User: The target is a MoaD/ThiS family protein from a Deltaproteobacteria bacterium.

Target sequence: MKICVKVKVFSQAIPDQVELELEEGSSIETLHSRLKERLSQEGTTPKLNFLANTGSLIILLNGMSIYSLSGWETIVREGDEVSFLPMVAGG

Starting nanobody, numbered sequentially along the chain: QVQLQESGGGLVQPGGSLRLSCAASGLTSGVNIMSWYRQAPGKERELVATTFLNEPYRQYADSVKGRFTISRDNAKNTVSLQMNSLKPEDTAVYYCNLMRVTDSLLESYWGQGTQVTVSS

This is the structural model for those sequences.
């Protein structure tokens, strides 16, 4: 079963928005990997570097930090919104 | 418009304590994240501590864990940084940052900085 999740990547002030199809029961970790795969096909190295530096990411699920949930193992559902933000502003 | 006002910096001996404060005005809806950064001479600016204004999540740099505590007063939109067991290595200009995320925009605002000097 597939679900559709809206993803916002704030590597810049105005986010890139991507819709991902994932298997039902997918985690934030799986979403992160699939997002990197999707963007690698576009050849966008700065966004890939941004996402690869996991220690400098803030990740929100529907506006809430995943560390207030189950962290990287947090399960996403149909219609969820996931945002990736820089921890270091102005990087 | 968003404005940040920092206070609490100063000169202190090693092992001492200081408490920094940052008051934010002009906040609107969205996810608001307040952080303390510091920049020592000849070094890059580094994250010290982060808190969300609307949830309990907090994060600290490894170098300050156990010594520094970030706290917030949501009624006053103020965050504080309690700095205990200060070391000369903590000497830096400390900056307050507000990061605000809305549906279509991430904004970042910086205070002017407050000097913390730890010296015998």
């Amino acid at each position: 079963m597939k679900i559709c999740v809206k993803v916002k990547v704030f590597s810049q002030a105005i986010p890139d928005q991507v819709e991902l199809e994932l298997e039902e029961g997918s985690s934030i970790e799986t979403l992160h990997s699939r997002l990197k795969e999707r963007l690698s096909q576009e050849g966008t190295t700065p966004k890939l570097n941004f996402l690869a530096n996991t220690g400098s990411l803030i990740i929100l699920l529907n506006g809430m930090s995943i560390y207030s949930l189950s962290g990287w193992e947090t399960i996403v559902r149909e219609g969820d919104e996931v945002s990736f933000l820089p921890m270091v502003a102005g990087g | 418009q968003v404005q940040l006002q920092e206070s609490g910096g100063g000169l202190v001996q090693p092992g001492g304590s200081l408490r920094l404060s940052c008051a934010a005005s002009g906040l609107t809806s969205g996810v608001n994240i307040m952080s303390w950064y510091r920049q020592a001479p000849g070094k890059e600016r580094e994250l010290v501590a982060t808190t969300f204004l609307n949830e309990p999540y907090r994060q600290y740099a490894d170098s300050v864990k156990g010594r520094f505590t970030i706290s917030r007063d949501n009624a006053k939109n103020t965050v504080s940084l309690q700095m205990n067991s200060l070391k000369p290595e903590d000497t830096a200009v400390y900056y307050c940052n507000l990061m605000r995320v809305t549906d279509s925009l991430l904004e970042s605002y910086w205070g002017q900085g407050t000097q913390v000097t730890v010296s015998s």

Advisor: All structures and binding effects discussed here are computed, not measured.

User: Evaluate the effect of P56H on the binder's affinity for the target.

Advisor: Predicted affinity is essentially unchanged. Pro56, in CDR2, only grazes the target's Ser68, and histidine finds no lasting contact. The binder's Tyr57 also slips off target Ser65. The starting design remains the incumbent.

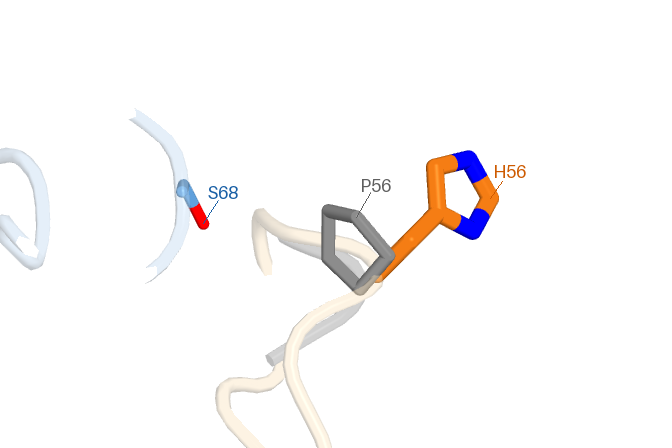
P56H near target Ser68, with the old side chain gray, the new one orange and target residues blue. Throughout, dashed lines are the polar contacts of just the one model drawn; a bond that most other predictions lack is treated as absent in the text.

User: Does M99R cost us anything in binding?

Advisor: No, it gains predicted binding. Met99, in CDR3, rests against the target's Leu85 and Pro86. Arginine instead hydrogen-bonds to the backbone of Pro86 and Met87 and reaches Ala89. Its long, donor-rich side chain seems to suit this stretch of backbone, outweighing the packing that binder Val31 and Ile33 lose on target Leu60 and Ile58. This mutant becomes the incumbent.

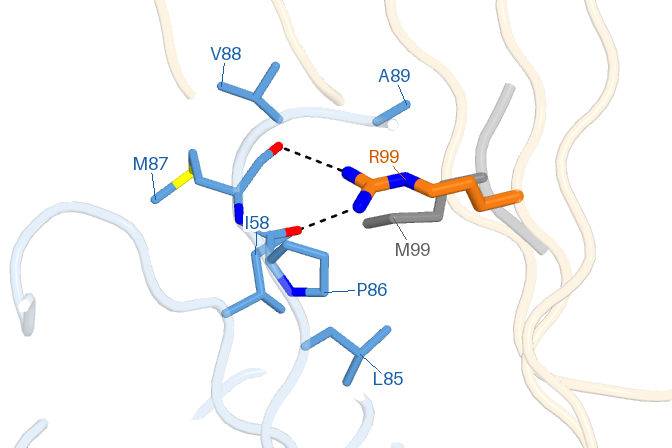
M99R with target Ile58 and the stretch from Leu85 to Ala89.

User: Weaker or stronger: the binder with R58E?

Advisor: Neither, as modelled. Arginine and glutamate both lack steady target contact at this CDR2 position, which may be why reversing the charge matters little. The binder's Tyr37 picks up packing on target Ala89, but the incumbent stays.

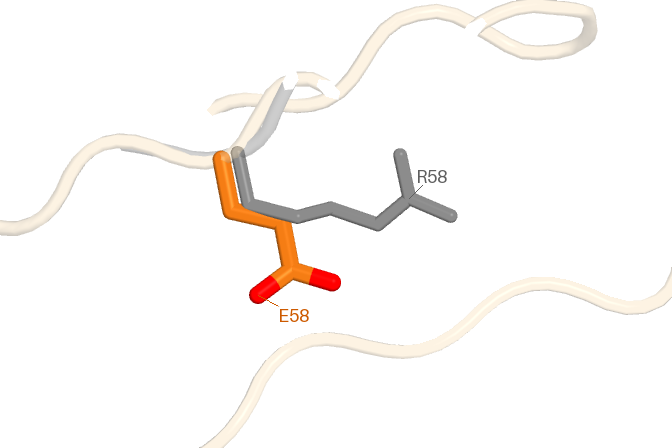
R58E, with no target residue close enough to draw.

User: Any binding benefit from V101D?

Advisor: None, it's a predicted liability. Val101, in CDR3, packs against the target's Phe10 and Leu85. Aspartate keeps Phe10 and forms a salt bridge with target Lys8, but gives up Leu85, while the binder's Asp103 loses its backbone hydrogen bond to Lys8. Other contacts shift both ways. A charge beside this hydrophobic patch probably costs more than the salt bridge returns, so Val101 stays.

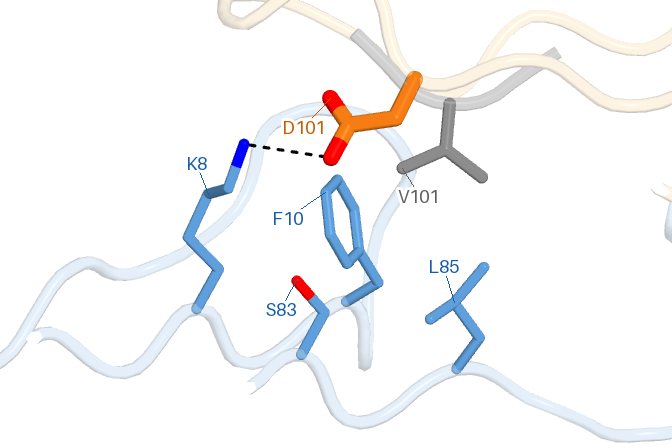
V101D with target Lys8, Phe10, Ser83 and Leu85.

User: Evaluate the effect of E55Y.

Advisor: Computed affinity decreases. Glu55, in CDR2, lies against the target's Met64 and Ser65, hydrogen-bonding to the Ser65 backbone and to Ser68. Tyrosine keeps all but the Ser68 bond. In addition, binder Phe52 leaves target Ile58 and binder Tyr57 leaves Ser65, so the bulky ring may unsettle the surrounding loop. The mutation is dropped.

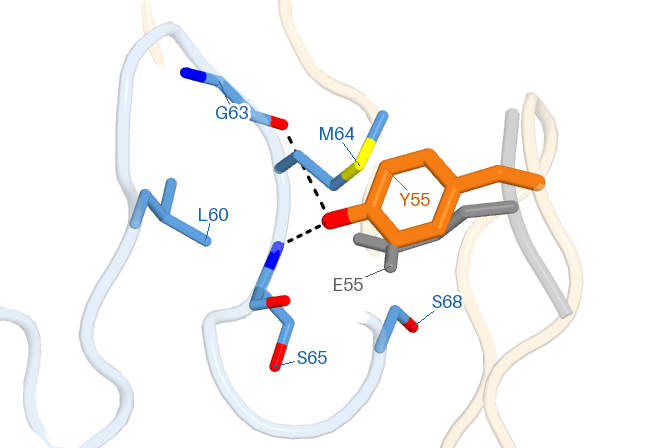
E55Y with target Leu60, Gly63, Met64, Ser65 and Ser68.

User: Is there a cost to R99H?

Advisor: Yes, a large loss of predicted binding. Histidine keeps arginine's hydrogen bond to the target's Pro86 backbone but misses Met87 and Ala89. The binder's Tyr37 moves its hydrogen bond from the Ala89 backbone to that of Val88, and binder Leu106 comes off target Leu85. Histidine is probably too short to span this segment, and Arg99 is retained.

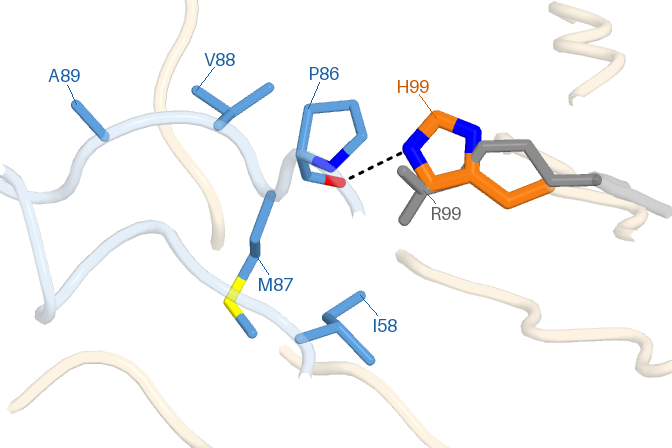
R99H with target Ile58 and Pro86 through Ala89.

User: Weaker or stronger with L106K?

Advisor: Far weaker, by prediction. Leu106, in CDR3, nestles among the target's Phe10, Ala13, Leu85 and Pro86 and makes a backbone-to-backbone hydrogen bond with Ala13. With lysine, no reliable complex emerges, so its contacts are unknown. Burying a charge among those nonpolar residues is the likely problem. Leu106 stays.

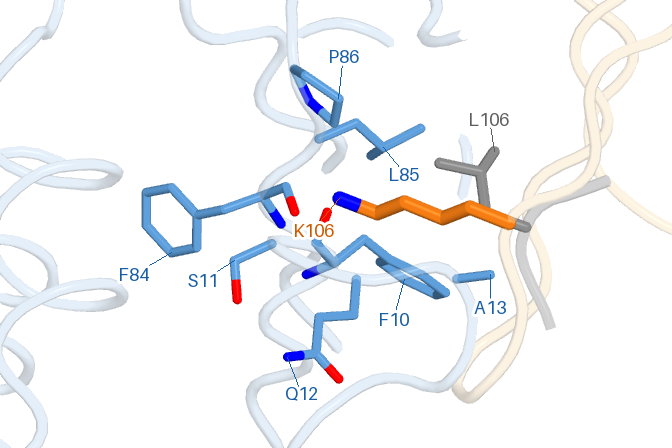
L106K overlaid on the incumbent's pose, with target Phe10, Ala13, Leu85 and Pro86 among the residues drawn.

User: Any benefit from F52G, N97M and S104G together?

Advisor: None, predicted binding falls sharply. In the incumbent, Phe52 of CDR2 covers the target's Ile58, Leu60 and Ser65. In CDR3, Asn97 only brushes target Ala89, and Ser104 skims Ala13, Ile14 and Pro15. The mutant cannot be placed with confidence and is discarded. Removing the aromatic ring is a plausible cause, but the three mutations can't be separated.

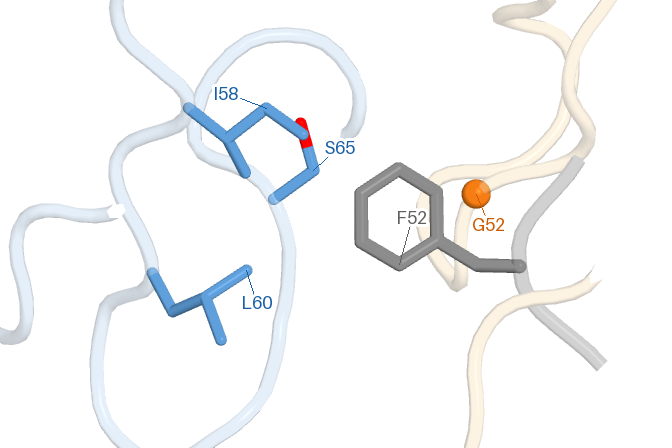
F52G overlaid on the incumbent's pose, with target Ile58, Leu60 and Ser65.

User: Evaluate S104F on its own.

Advisor: There is no discernible effect on predicted affinity. Like serine, phenylalanine merely skims the target's Ala13, Ile14 and Pro15, adding only a glancing touch on Gln17. The ring apparently finds nowhere to settle at this edge of the interface, and the incumbent stands.

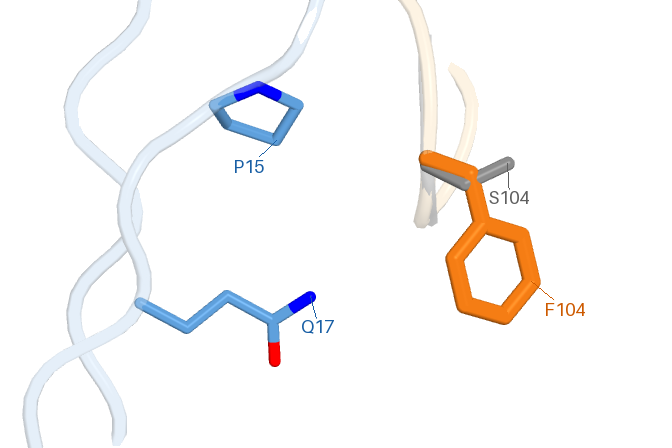
S104F with target Pro15 and Gln17.

User: Does combining F52Y, N97K and L105M cost us anything?

Advisor: Yes, much of the predicted binding is lost. The mutant adds a hydroxyl to the ring that sits on target Ile58, Leu60 and Ser65, puts a charge near target Ala89, and replaces the CDR3 leucine resting on target Ala13. No trustworthy binding arrangement results, so contacts can't show which mutation is responsible. None is kept.

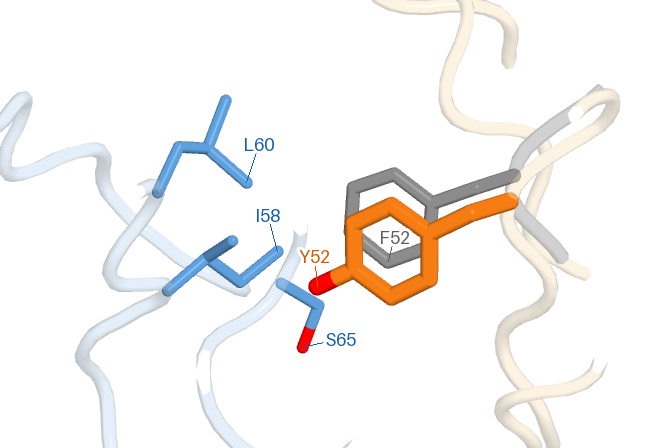
F52Y with target Ile58, Leu60 and Ser65.

User: Weaker or stronger with S104Y?

Advisor: Neither, in the prediction. Tyrosine makes the same faint contacts as phenylalanine, with target Ala13, Ile14, Pro15 and Gln17, and binder Tyr37 gains packing on Ala89. The position seems to tolerate a large side chain without using it. Ser104 remains.

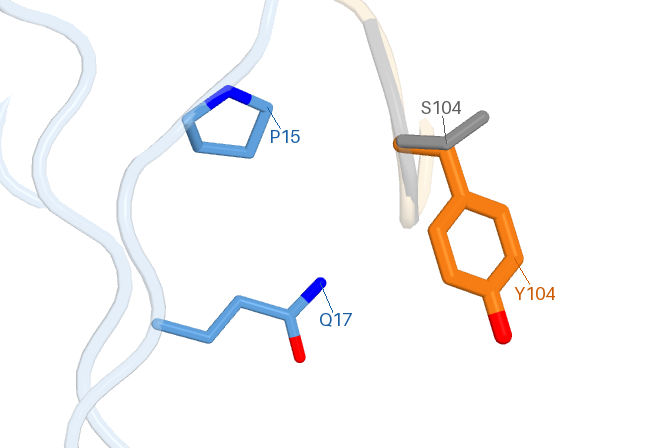
S104Y with target Pro15 and Gln17.

User: Any benefit from V31T, E55Q and P56H together?

Advisor: Yes, a predicted benefit. Val31, in CDR1, touches the target's Gly63, whereas threonine hydrogen-bonds to that residue's backbone and packs on Leu60. Gln55 keeps the Met64 contact and the Ser65 backbone bond, trading glutamate's bond to Ser68 for one to the Gly63 backbone. His56 now binds Ser68 through its own backbone. Elsewhere, binder Val101 gains target Leu60, while Phe52 loses Ile58.

The new hydroxyl and amide can donate hydrogen bonds, which plausibly suits the backbone of this target loop. P56H alone was neutral, though, and no single mutation can take the credit. All three enter the incumbent.

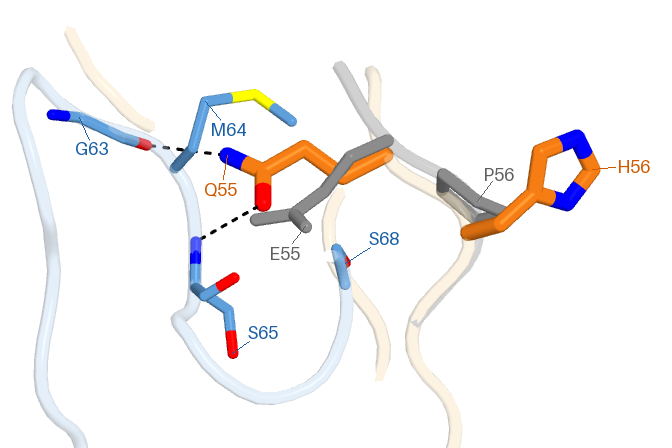
E55Q and P56H with target Gly63, Met64, Ser65 and Ser68.

User: Evaluate the effect of Q55D.

Advisor: Predicted affinity drops. Aspartate contacts and hydrogen-bonds to target Ser68, but abandons glutamine's hold on Met64 and the backbone of Gly63 and Ser65. Binder Asn54 picks up a Gly63 bond and Phe52 regains Ile58, without making up the difference. The shorter side chain probably can't reach along the loop, so Gln55 stays.

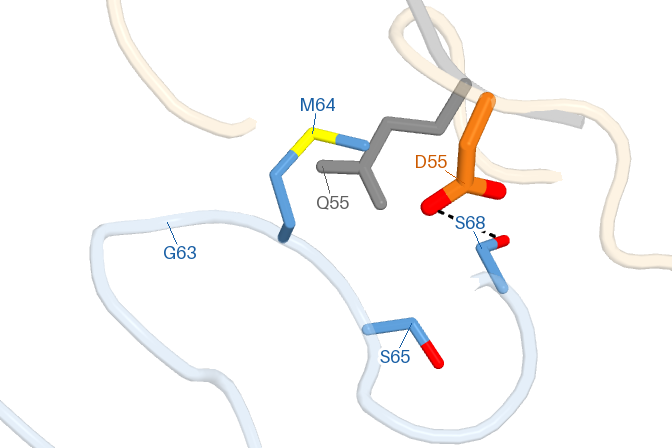
Q55D with target Gly63, Met64, Ser65 and Ser68.

User: Does L106V cost us anything?

Advisor: No, modelled binding holds. Valine loses leucine's packing on target Ala13 and Pro86 but retains Phe10, Leu85 and the backbone bond to Ala13. Binder Leu105 shifts from Ala13 to Ile14. Set beside lysine, this suggests that nonpolar character matters more here than exact size. With nothing gained, the incumbent keeps leucine.

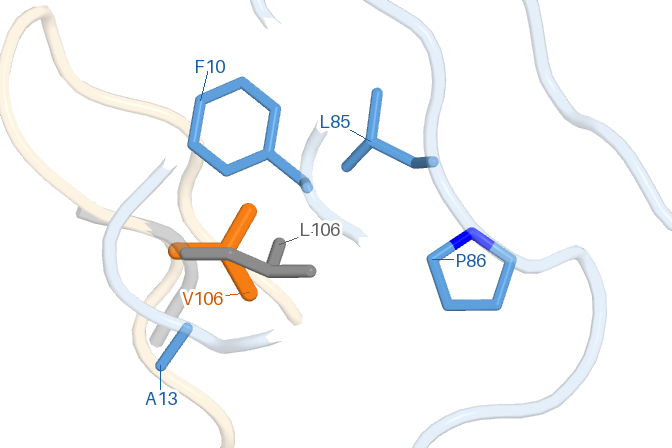
L106V with target Phe10, Ala13, Leu85 and Pro86.

User: Weaker or stronger: R58E on the present incumbent?

Advisor: Stronger, as predicted this time. Arg58 has no steady target contact, whereas Glu58 hydrogen-bonds through its backbone to the target's Tyr67. Binder His56 also settles against Tyr67, and Phe52 and Tyr57 both gain target Ile58. Since the new bond doesn't use the carboxylate, the benefit may come from how CDR2 sits. The same mutation was neutral before, so it appears to depend on the changes at 31, 55 and 56. It is carried forward.

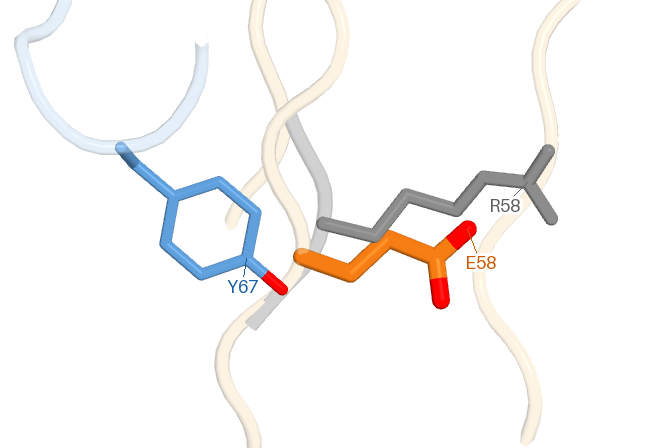
R58E with target Tyr67.

User: Any benefit from D103L?

Advisor: No benefit and no harm is predicted. Asp103, in CDR3, hydrogen-bonds through its backbone to target Lys8 and sits near the like-charged Glu81. Leucine removes that possible repulsion and keeps the bond, suggesting that the backbone does the useful work here. Asp103 stays.

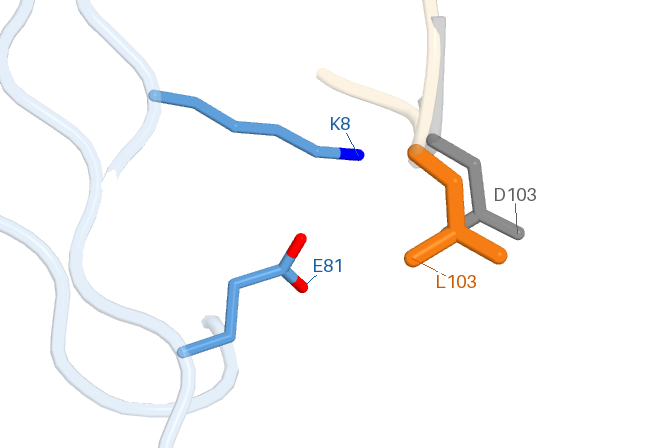
D103L with target Lys8 and Glu81.

User: Which design comes out best, and what does this target want from a binder?

Advisor: The best carries V31T, E55Q, P56H, R58E and M99R. It is predicted to bind far better than the start, with a confidently modelled interface.

Final sequence: QVQLQESGGGLVQPGGSLRLSCAASGLTSGTNIMSWYRQAPGKERELVATTFLNQHYEQYADSVKGRFTISRDNAKNTVSLQMNSLKPEDTAVYYCNLRRVTDSLLESYWGQGTQVTVSS

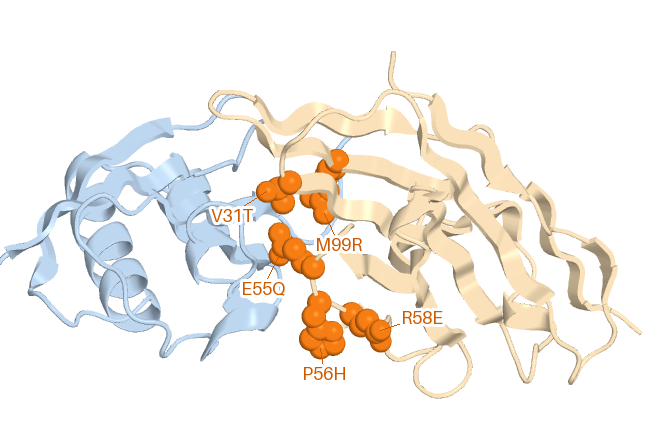
The final complex, with the target pale blue, the binder pale orange and the side chains that differ from the start as orange spheres.

The predictions favor nonpolar side chains at binder positions 101 and 106, against the target's Phe10 and Leu85, with either leucine or valine at 106. They favor arginine at 99, reaching the backbone of target Pro86 and Met87, while framework Tyr37 and Trp110 meet Ala89.

Along the target's surface from Ile58 to Ser68, they favor Thr31 and Gln55 bonding to backbone, as a set with His56, and Glu58 in that setting. Phe52 covers target Ile58 and Leu60 and is prudent to keep, although it was only ever changed alongside other residues. Binder positions 103 and 104 appear tolerant but offer no gain with the residues tried.

The predictions argue against aspartate at 101 or lysine at 106, histidine at 99, and either bulky tyrosine or short aspartate at 55.